# Editing a minibinder against an Asp23/Gls24 family protein

The target is a bacterial Asp23/Gls24 family envelope stress response protein.

Target sequence: MTEETKLGRIEISPAAVATLASQAVLGCYGVVGLSSPSLRHGLAEVLRRDNTRRGVEVRLVDHEIVIDLYVVIEYGTRVSEVAHNVMQNVKFNVEKALGVPVAQVNVHVQGLRVSSQD

Starting binder: GLEVERAPYGGGELVMIYDPERDRYLYIPFRPENPSEKQKRILRAVLEKERGKFPEPVEEIERLLD

A model of the two together, with the target as the first chain:
């Protein structure tokens, strides 16, 4: 007896992509945290750890993964350098973990934050 | 406003769209030297999502793709 039951197609979940992307972003130098696409009273909110996926949007464009990240960056950093590192790090980590290409990562800088001096 | 910036450490470029009303920035990877037609289609789709908020910057970037 050698018949094999196939459990259906393996699909990549947008949620899995978002989780991996958020983990990669939060490890990048100069990133304070993820933020919501919408502002609250004109200010960017740094999302709590259990809510960081609200700062990641995943979609398919022409069958390719496109990721939009909403971040707060540390004031005084080179913002374009931080954004570029985020793009590269997220693309690398998502592609490595899931084995599928990521076509584009866009970075929305929702605010700059001065580090607390408590 | 619209600014094209070179990516650090490499030959790519970034586009930065500045939203003066909210004091926010959007960085989008912008063409390698000769983008493929697929790369252009993807970028146009990304820009279409942003057109309502940034009509003039989106139009300018689209002209640069032509």
């Amino acid at each position: 007896m050698t018949e094999e039951t196939k459990l259906g197609r393996i699909e990549i979940s947008p949620a899995a992509v978002a989780t991996l992307a958020s983990q990669a972003v939060l490890g990048c130098y100069g990133v304070v945290g993820l933020s919501s696409p919408s502002l609250r009273h004109g200010l960017a909110e740094v999302l709590r750890r259990d809510n960081t996926r609200r700062g990641v949007e995943v979609r398919l464009v022409d069958h390719e993964i496109v990721i939009d990240l909403y971040v707060v960056i540390e004031y005084g950093t080179r913002v374009s350098e931080v954004a570029h590192n985020v793009m590269q790090n997220v693309k690398f980590n998502v592609e490595k973990a899931l084995g599928v290409p990521v076509a584009q990562v866009n970075v929305h800088v929702q605010g700059l934050r001065v580090s607390s001096q408590d | 406003g619209l600014e094209v910036e070179r990516a650090p450490y490499g030959g790519g470029e970034l586009v930065m769209i500045y939203d003066p009303e909210r004091d926010r920035y959007l960085y989008i990877p912008f063409r390698p030297e000769n983008p493929s037609e697929k790369q252009k289609r993807i970028l146009r789709a990304v820009l279409e999502k942003e057109r309502g908020k940034f009509p003039e910057p989106v139009e300018e970037i689209e002209r640069l793709l032509d």

All structures and binding effects here are computed predictions, not laboratory measurements.

## A7L + R24V

Binder A7, in the first strand, rests against target H84. R24, in the third strand, lies against target L39 and Q110 and hydrogen-bonds to the backbone of G42 and Q110. The mutant is predicted to bind far better and becomes the current lead.

The binder shifts: L7 only grazes target S80, while V24 keeps contact with Q110. Binder Y9 now meets target H84, and binder K49 hydrogen-bonds to target Y70. The new seating may explain the gain, but neither edit can be credited alone.

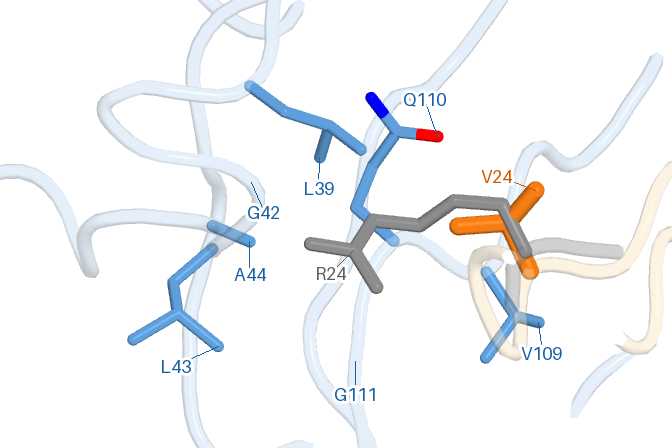
R24V near target L39, G42 and Q110, with the old side chain gray, the new one orange and target residues blue. Each close-up shows one of several predicted models, with close polar atoms joined by dashes; the description keeps to bonds found in a majority of the models.

## Y9K

Binder Y9, in a loop, lies against target H84. With lysine here, predicted affinity falls sharply. No reliable pose emerges, perhaps because a flexible, charged chain cannot replace a flat ring against histidine.

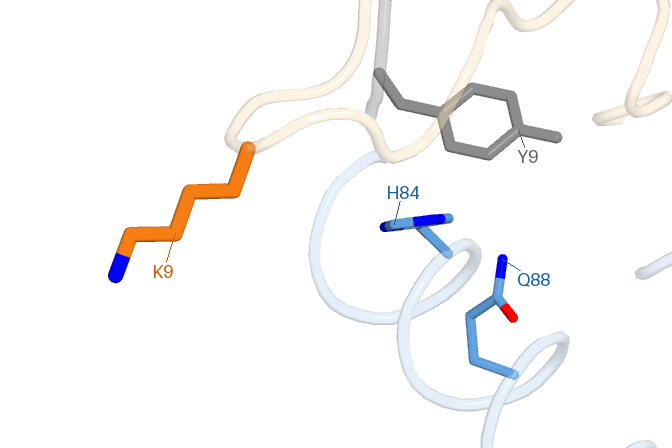
Y9K overlaid on the earlier pose, beside target H84 and Q88.

## V24M

Binder V24 contacts target Q110. Methionine is predicted to impair binding greatly, leaving the binder's placement uncertain. Valine's preference for strands may matter, though the contacts do not settle the cause.

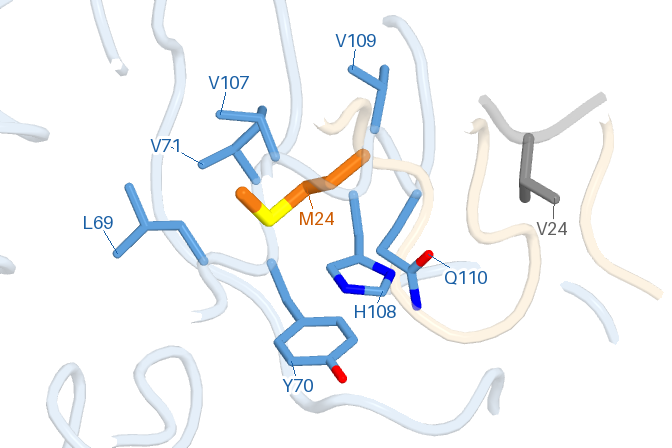
V24M overlaid on the earlier pose, near target V109 and Q110.

## L14T + Y25I

Binder L14, in the second strand, touches target H84 and M87. Y25 covers target V79 and V109 and pairs with the V109 backbone. Predicted binding is much weaker.

In an altered pose, T14 has no lasting contact and I25 pairs with target Q110 and L112 instead. Both edits shrink side chains, which may leave too little nonpolar surface to hold the earlier arrangement.

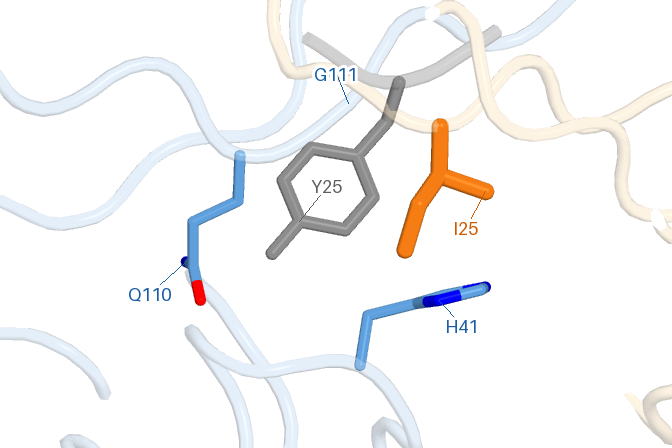
Y25I near target H41, Q110 and G111, with the old binder overlaid on the new pose.

## L26I

Binder L26, in the third strand, leans on target H108. Its isomer is far inferior by the score and yields no dependable pose. Since size and hydrophobicity hardly change, branching next to the backbone may be the problem.

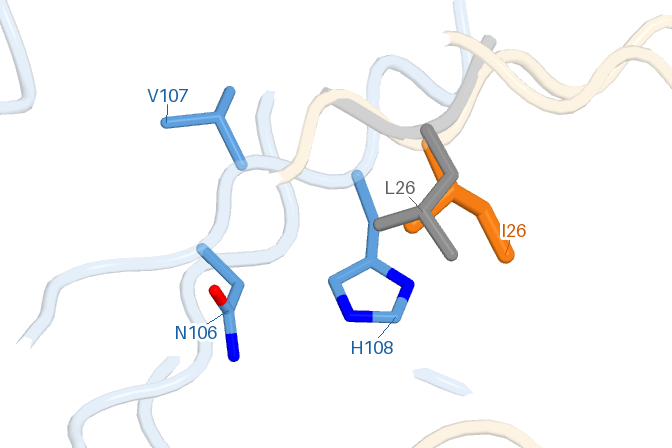
L26I beside target N106, V107 and H108.

## Y25I + Y27F

Binder Y25 contacts target V79 and V109. Y27 sits among target V79, S80, A83 and V109 and pairs with the V107 backbone. This mutant is predicted to bind far worse.

F27 keeps the tyrosine's contacts, and I25 keeps V109 but loses V79. Binder K49 trades its hydrogen bond to target Y70 for a salt bridge with D68, and binder R22 leaves target L39. Y25I appears in both this mutant and the earlier pair, making it a suspect, but it is not tested alone.

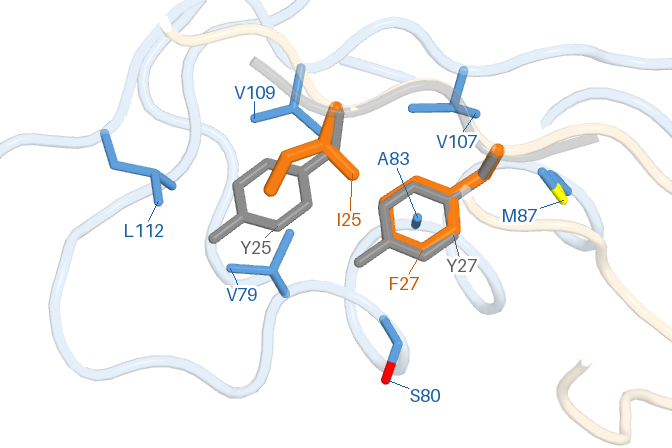
Y27F and Y25I near target V79, S80, A83 and V109.

## K49W

From the binder's helix, K49 forms a salt bridge with target E57, lies along R59 and hydrogen-bonds to Y70. Tryptophan brings a steep fall in predicted affinity, with no trustworthy pose. A bulky neutral ring probably suits this polar patch poorly, as it cannot supply the salt bridge.

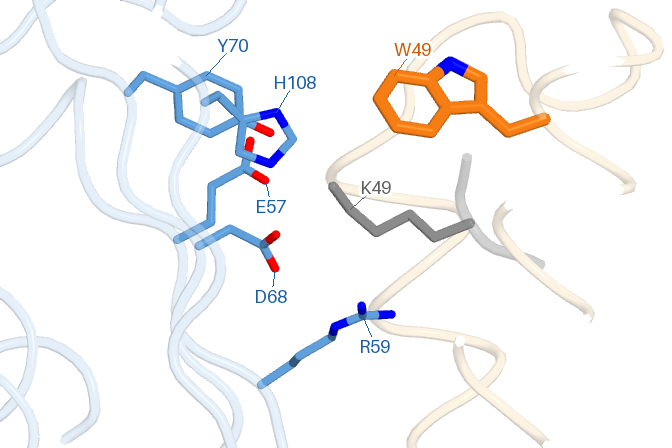
K49W overlaid on the earlier pose, near target E57, R59 and Y70.

## L2Y

Binder L2, in the N-terminal loop, has no persistent target contact. Tyrosine is predicted to improve binding, and this mutant becomes the current lead.

Y2 also stays clear of the target. Elsewhere, binder Y9 gains a hydrogen bond to target S80, while binder R22 loosens from target L39. Any benefit appears indirect.

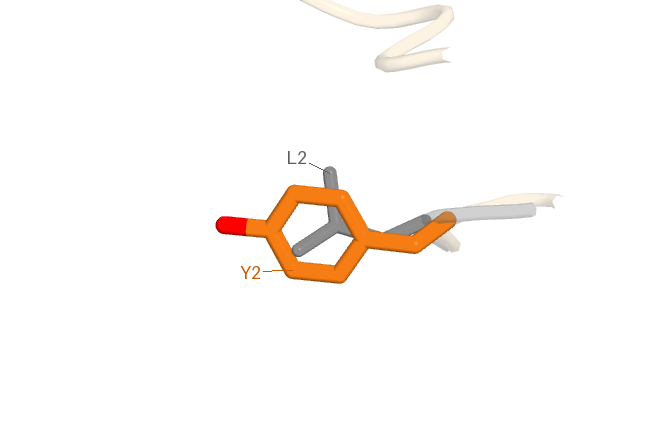
L2Y, with no target residue near enough to be drawn.

## L26F

Binder L26 still rests on target H108. With phenylalanine, predicted binding is far weaker and the pose is unresolved. Together with L26I, this suggests that the site selects for leucine's shape rather than hydrophobicity alone.

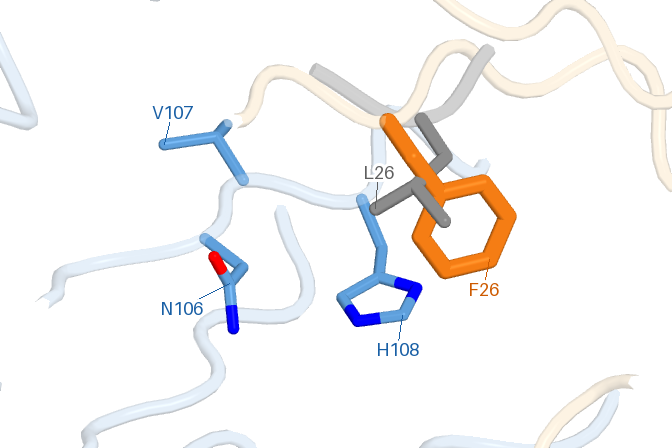
L26F overlaid on the earlier pose, beside target N106, V107 and H108.

## A45N

Binder A45, in the helix, touches target V61. Predicted affinity is essentially unchanged by asparagine, so the current lead stands. N45 keeps the V61 contact and adds a hydrogen bond to target R59, which may merely repay the cost of displacing water.

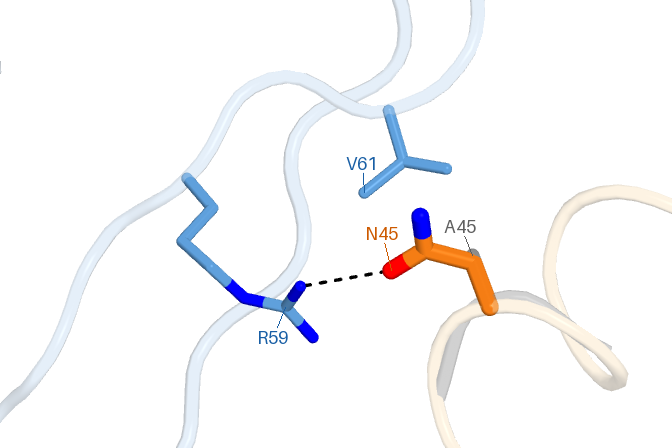
A45N beside target R59 and V61.

## Y9I

Binder Y9 now touches target S80 and H84 and hydrogen-bonds to S80. The isoleucine mutant is predicted to bind much worse and finds no convincing pose. Neither a charged nor an aliphatic replacement serves, suggesting a need for tyrosine's ring, its hydroxyl or both.

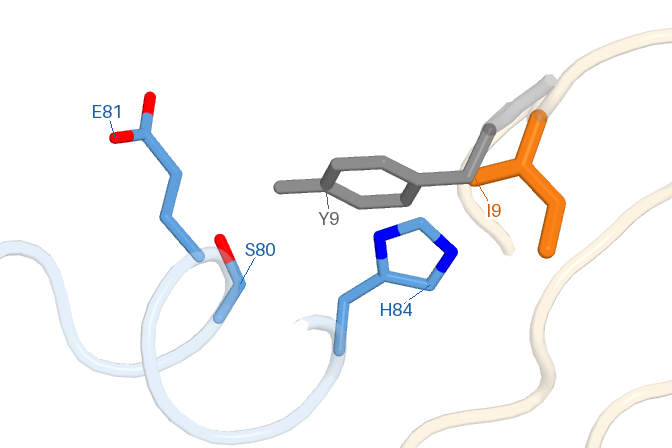
Y9I overlaid on the earlier pose, near target S80, E81 and H84.

## K53E

Binder K53, in the helix, only brushes target P37, Y70 and H108. The charge reversal is inferior by the score.

E53 makes no sustained contact. Binder Y25 gains target V79 and binder E50 hydrogen-bonds to target H108, but the binder's Y9 loses its bond to S80 and its V24 loses touch with L39. Added negative charge may be unwelcome on a helix facing target E57 and D68.

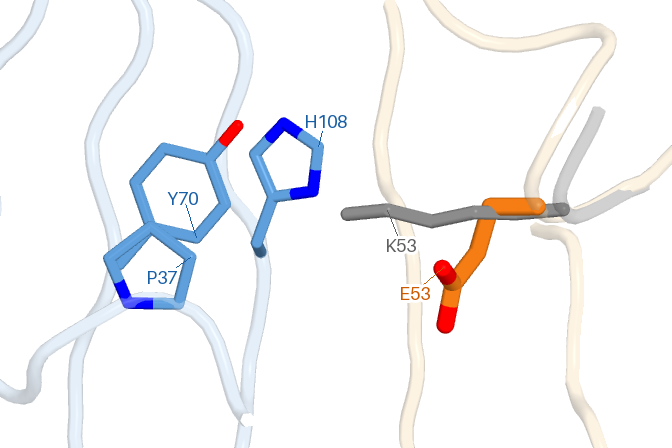
K53E near target P37, Y70 and H108.

## Y27R

Binder Y27 occupies the patch formed by target V79, S80, A83 and V109. Arginine is predicted to impair binding severely, and no clear pose remains. Burying a charge among these mostly nonpolar residues is probably costly.

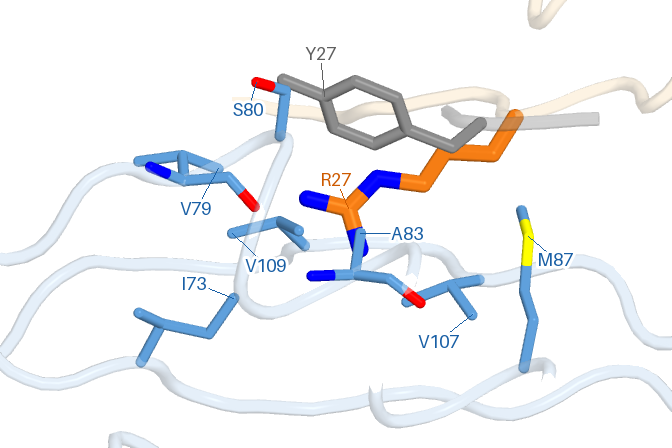
Y27R overlaid on the earlier pose, near target V79, S80, A83 and V109.

## R22T

Binder R22, in the loop before the third strand, makes only glancing contact with target L39. Predicted affinity falls a long way with threonine, and the pose becomes uncertain. So faint a contact does not explain the loss; arginine may support the binder's own loop.

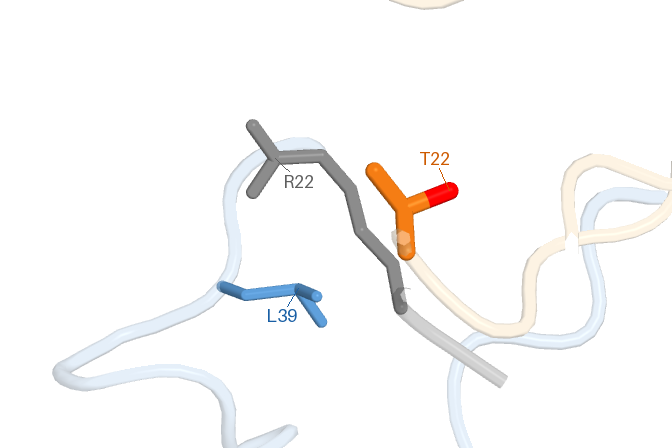
R22T overlaid on the earlier pose, near target L39.

## Y25F + L26W

Binder Y25 touches and pairs with target V109, while L26 meets target H108. The mutant is far inferior by the score and lacks a credible pose. Tryptophan fits the pattern of poorly tolerated replacements for L26, though the lost hydroxyl at position 25 could also contribute.

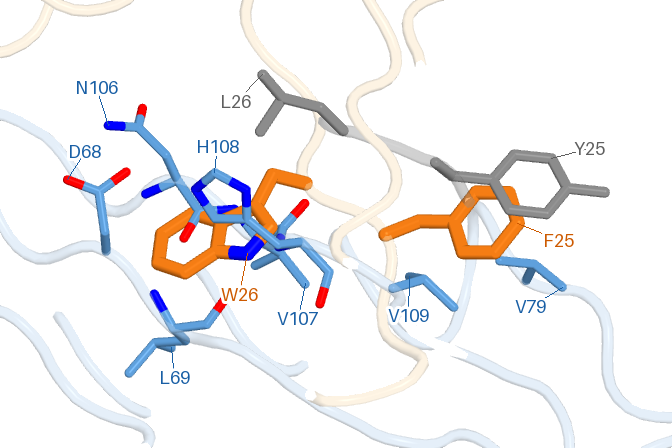
Y25F and L26W overlaid on the earlier pose, near target V79, H108 and V109.

## K38H + I42W

In the binder's helix, K38 touches target D62 and forms a salt bridge with E64, while I42 rests on target V61 and E64. Predicted binding is much weaker, with no settled pose. Histidine is shorter and mostly neutral, and tryptophan may crowd the surface; either could be responsible.

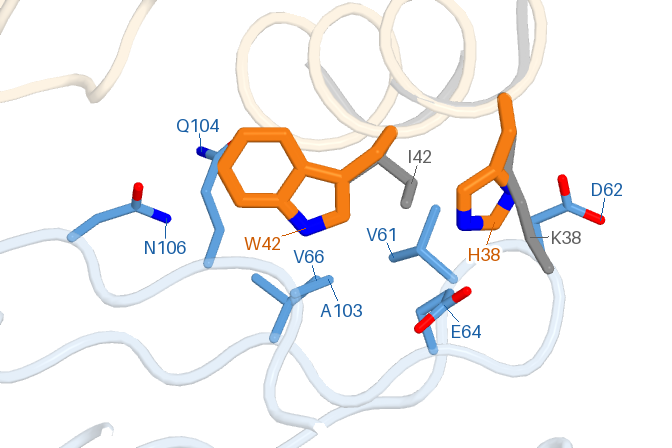
K38H and I42W overlaid on the earlier pose, near target V61, D62 and E64.

## P29M

Binder P29, in the third strand, lies against target M87, Q104 and V105. Methionine is predicted to improve binding, and the mutant becomes the current lead.

M29 itself only skims target M87, Q104 and N106. Binder L14 and M16 gain contact with target S80, and binder Y25 with V79. Binder Y9 loses its bond to S80, and V24 leaves target L39 and Q110.

The strand pairing also slips by one residue: binder L26 and I28 now pair with target V109 and V107, replacing Y25 and Y27. Removing proline frees the backbone and restores an amide hydrogen, which may permit this arrangement.

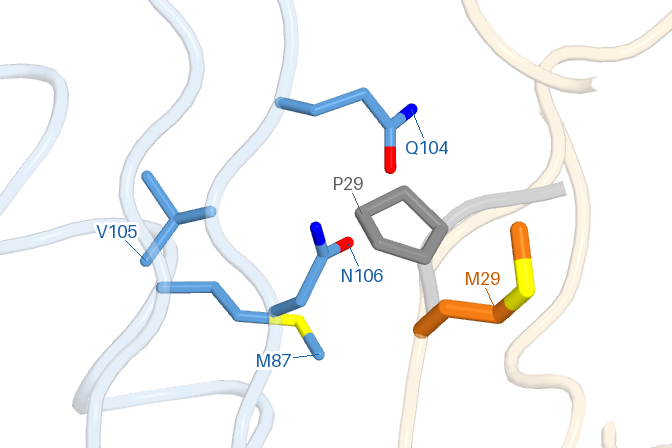
P29M near target M87, Q104, V105 and N106.

## What the predictions favor

The best design carries L2Y + A7L + R24V + P29M. It is predicted to bind far better than the starting binder, with a confidently modelled interface.

Final binder: GYEVERLPYGGGELVMIYDPERDVYLYIMFRPENPSEKQKRILRAVLEKERGKFPEPVEEIERLLD

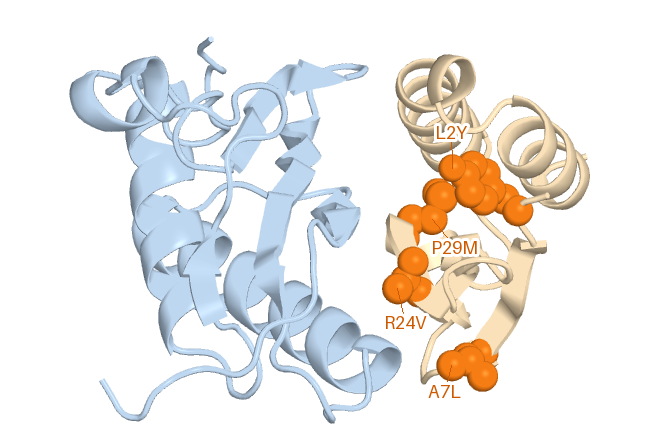
The final complex, with the target pale blue, the binder pale orange and the changed side chains as orange spheres.

The predictions favor a binder strand that extends the target's sheet. Binder L26, I28 and F30 make backbone hydrogen bonds to target V109, V107 and Q104, with methionine preferred over proline at position 29. Binder Y27 lies against target N106 and H108. The earlier strand edits were made before the pairing slipped, so their lessons may not transfer exactly.

The target's helix is best covered by aromatic and nonpolar side chains: binder Y9 on H84, L14 on S80, H84 and M87, M16 on S80, Y25 on V79, and I28 on A83 and M87. On the binder's helix, the models favor positive K38, R41 and K49 opposite target E64, D62 and E57, with aliphatic I42, L43 and V46 against the target's sheet around V61, A103 and Q104.

The predictions argue against replacing binder Y9, R22 or L26, putting methionine at position 24, burying charge near target V79 and A83, or giving up the positive charge at binder positions 49 and 53.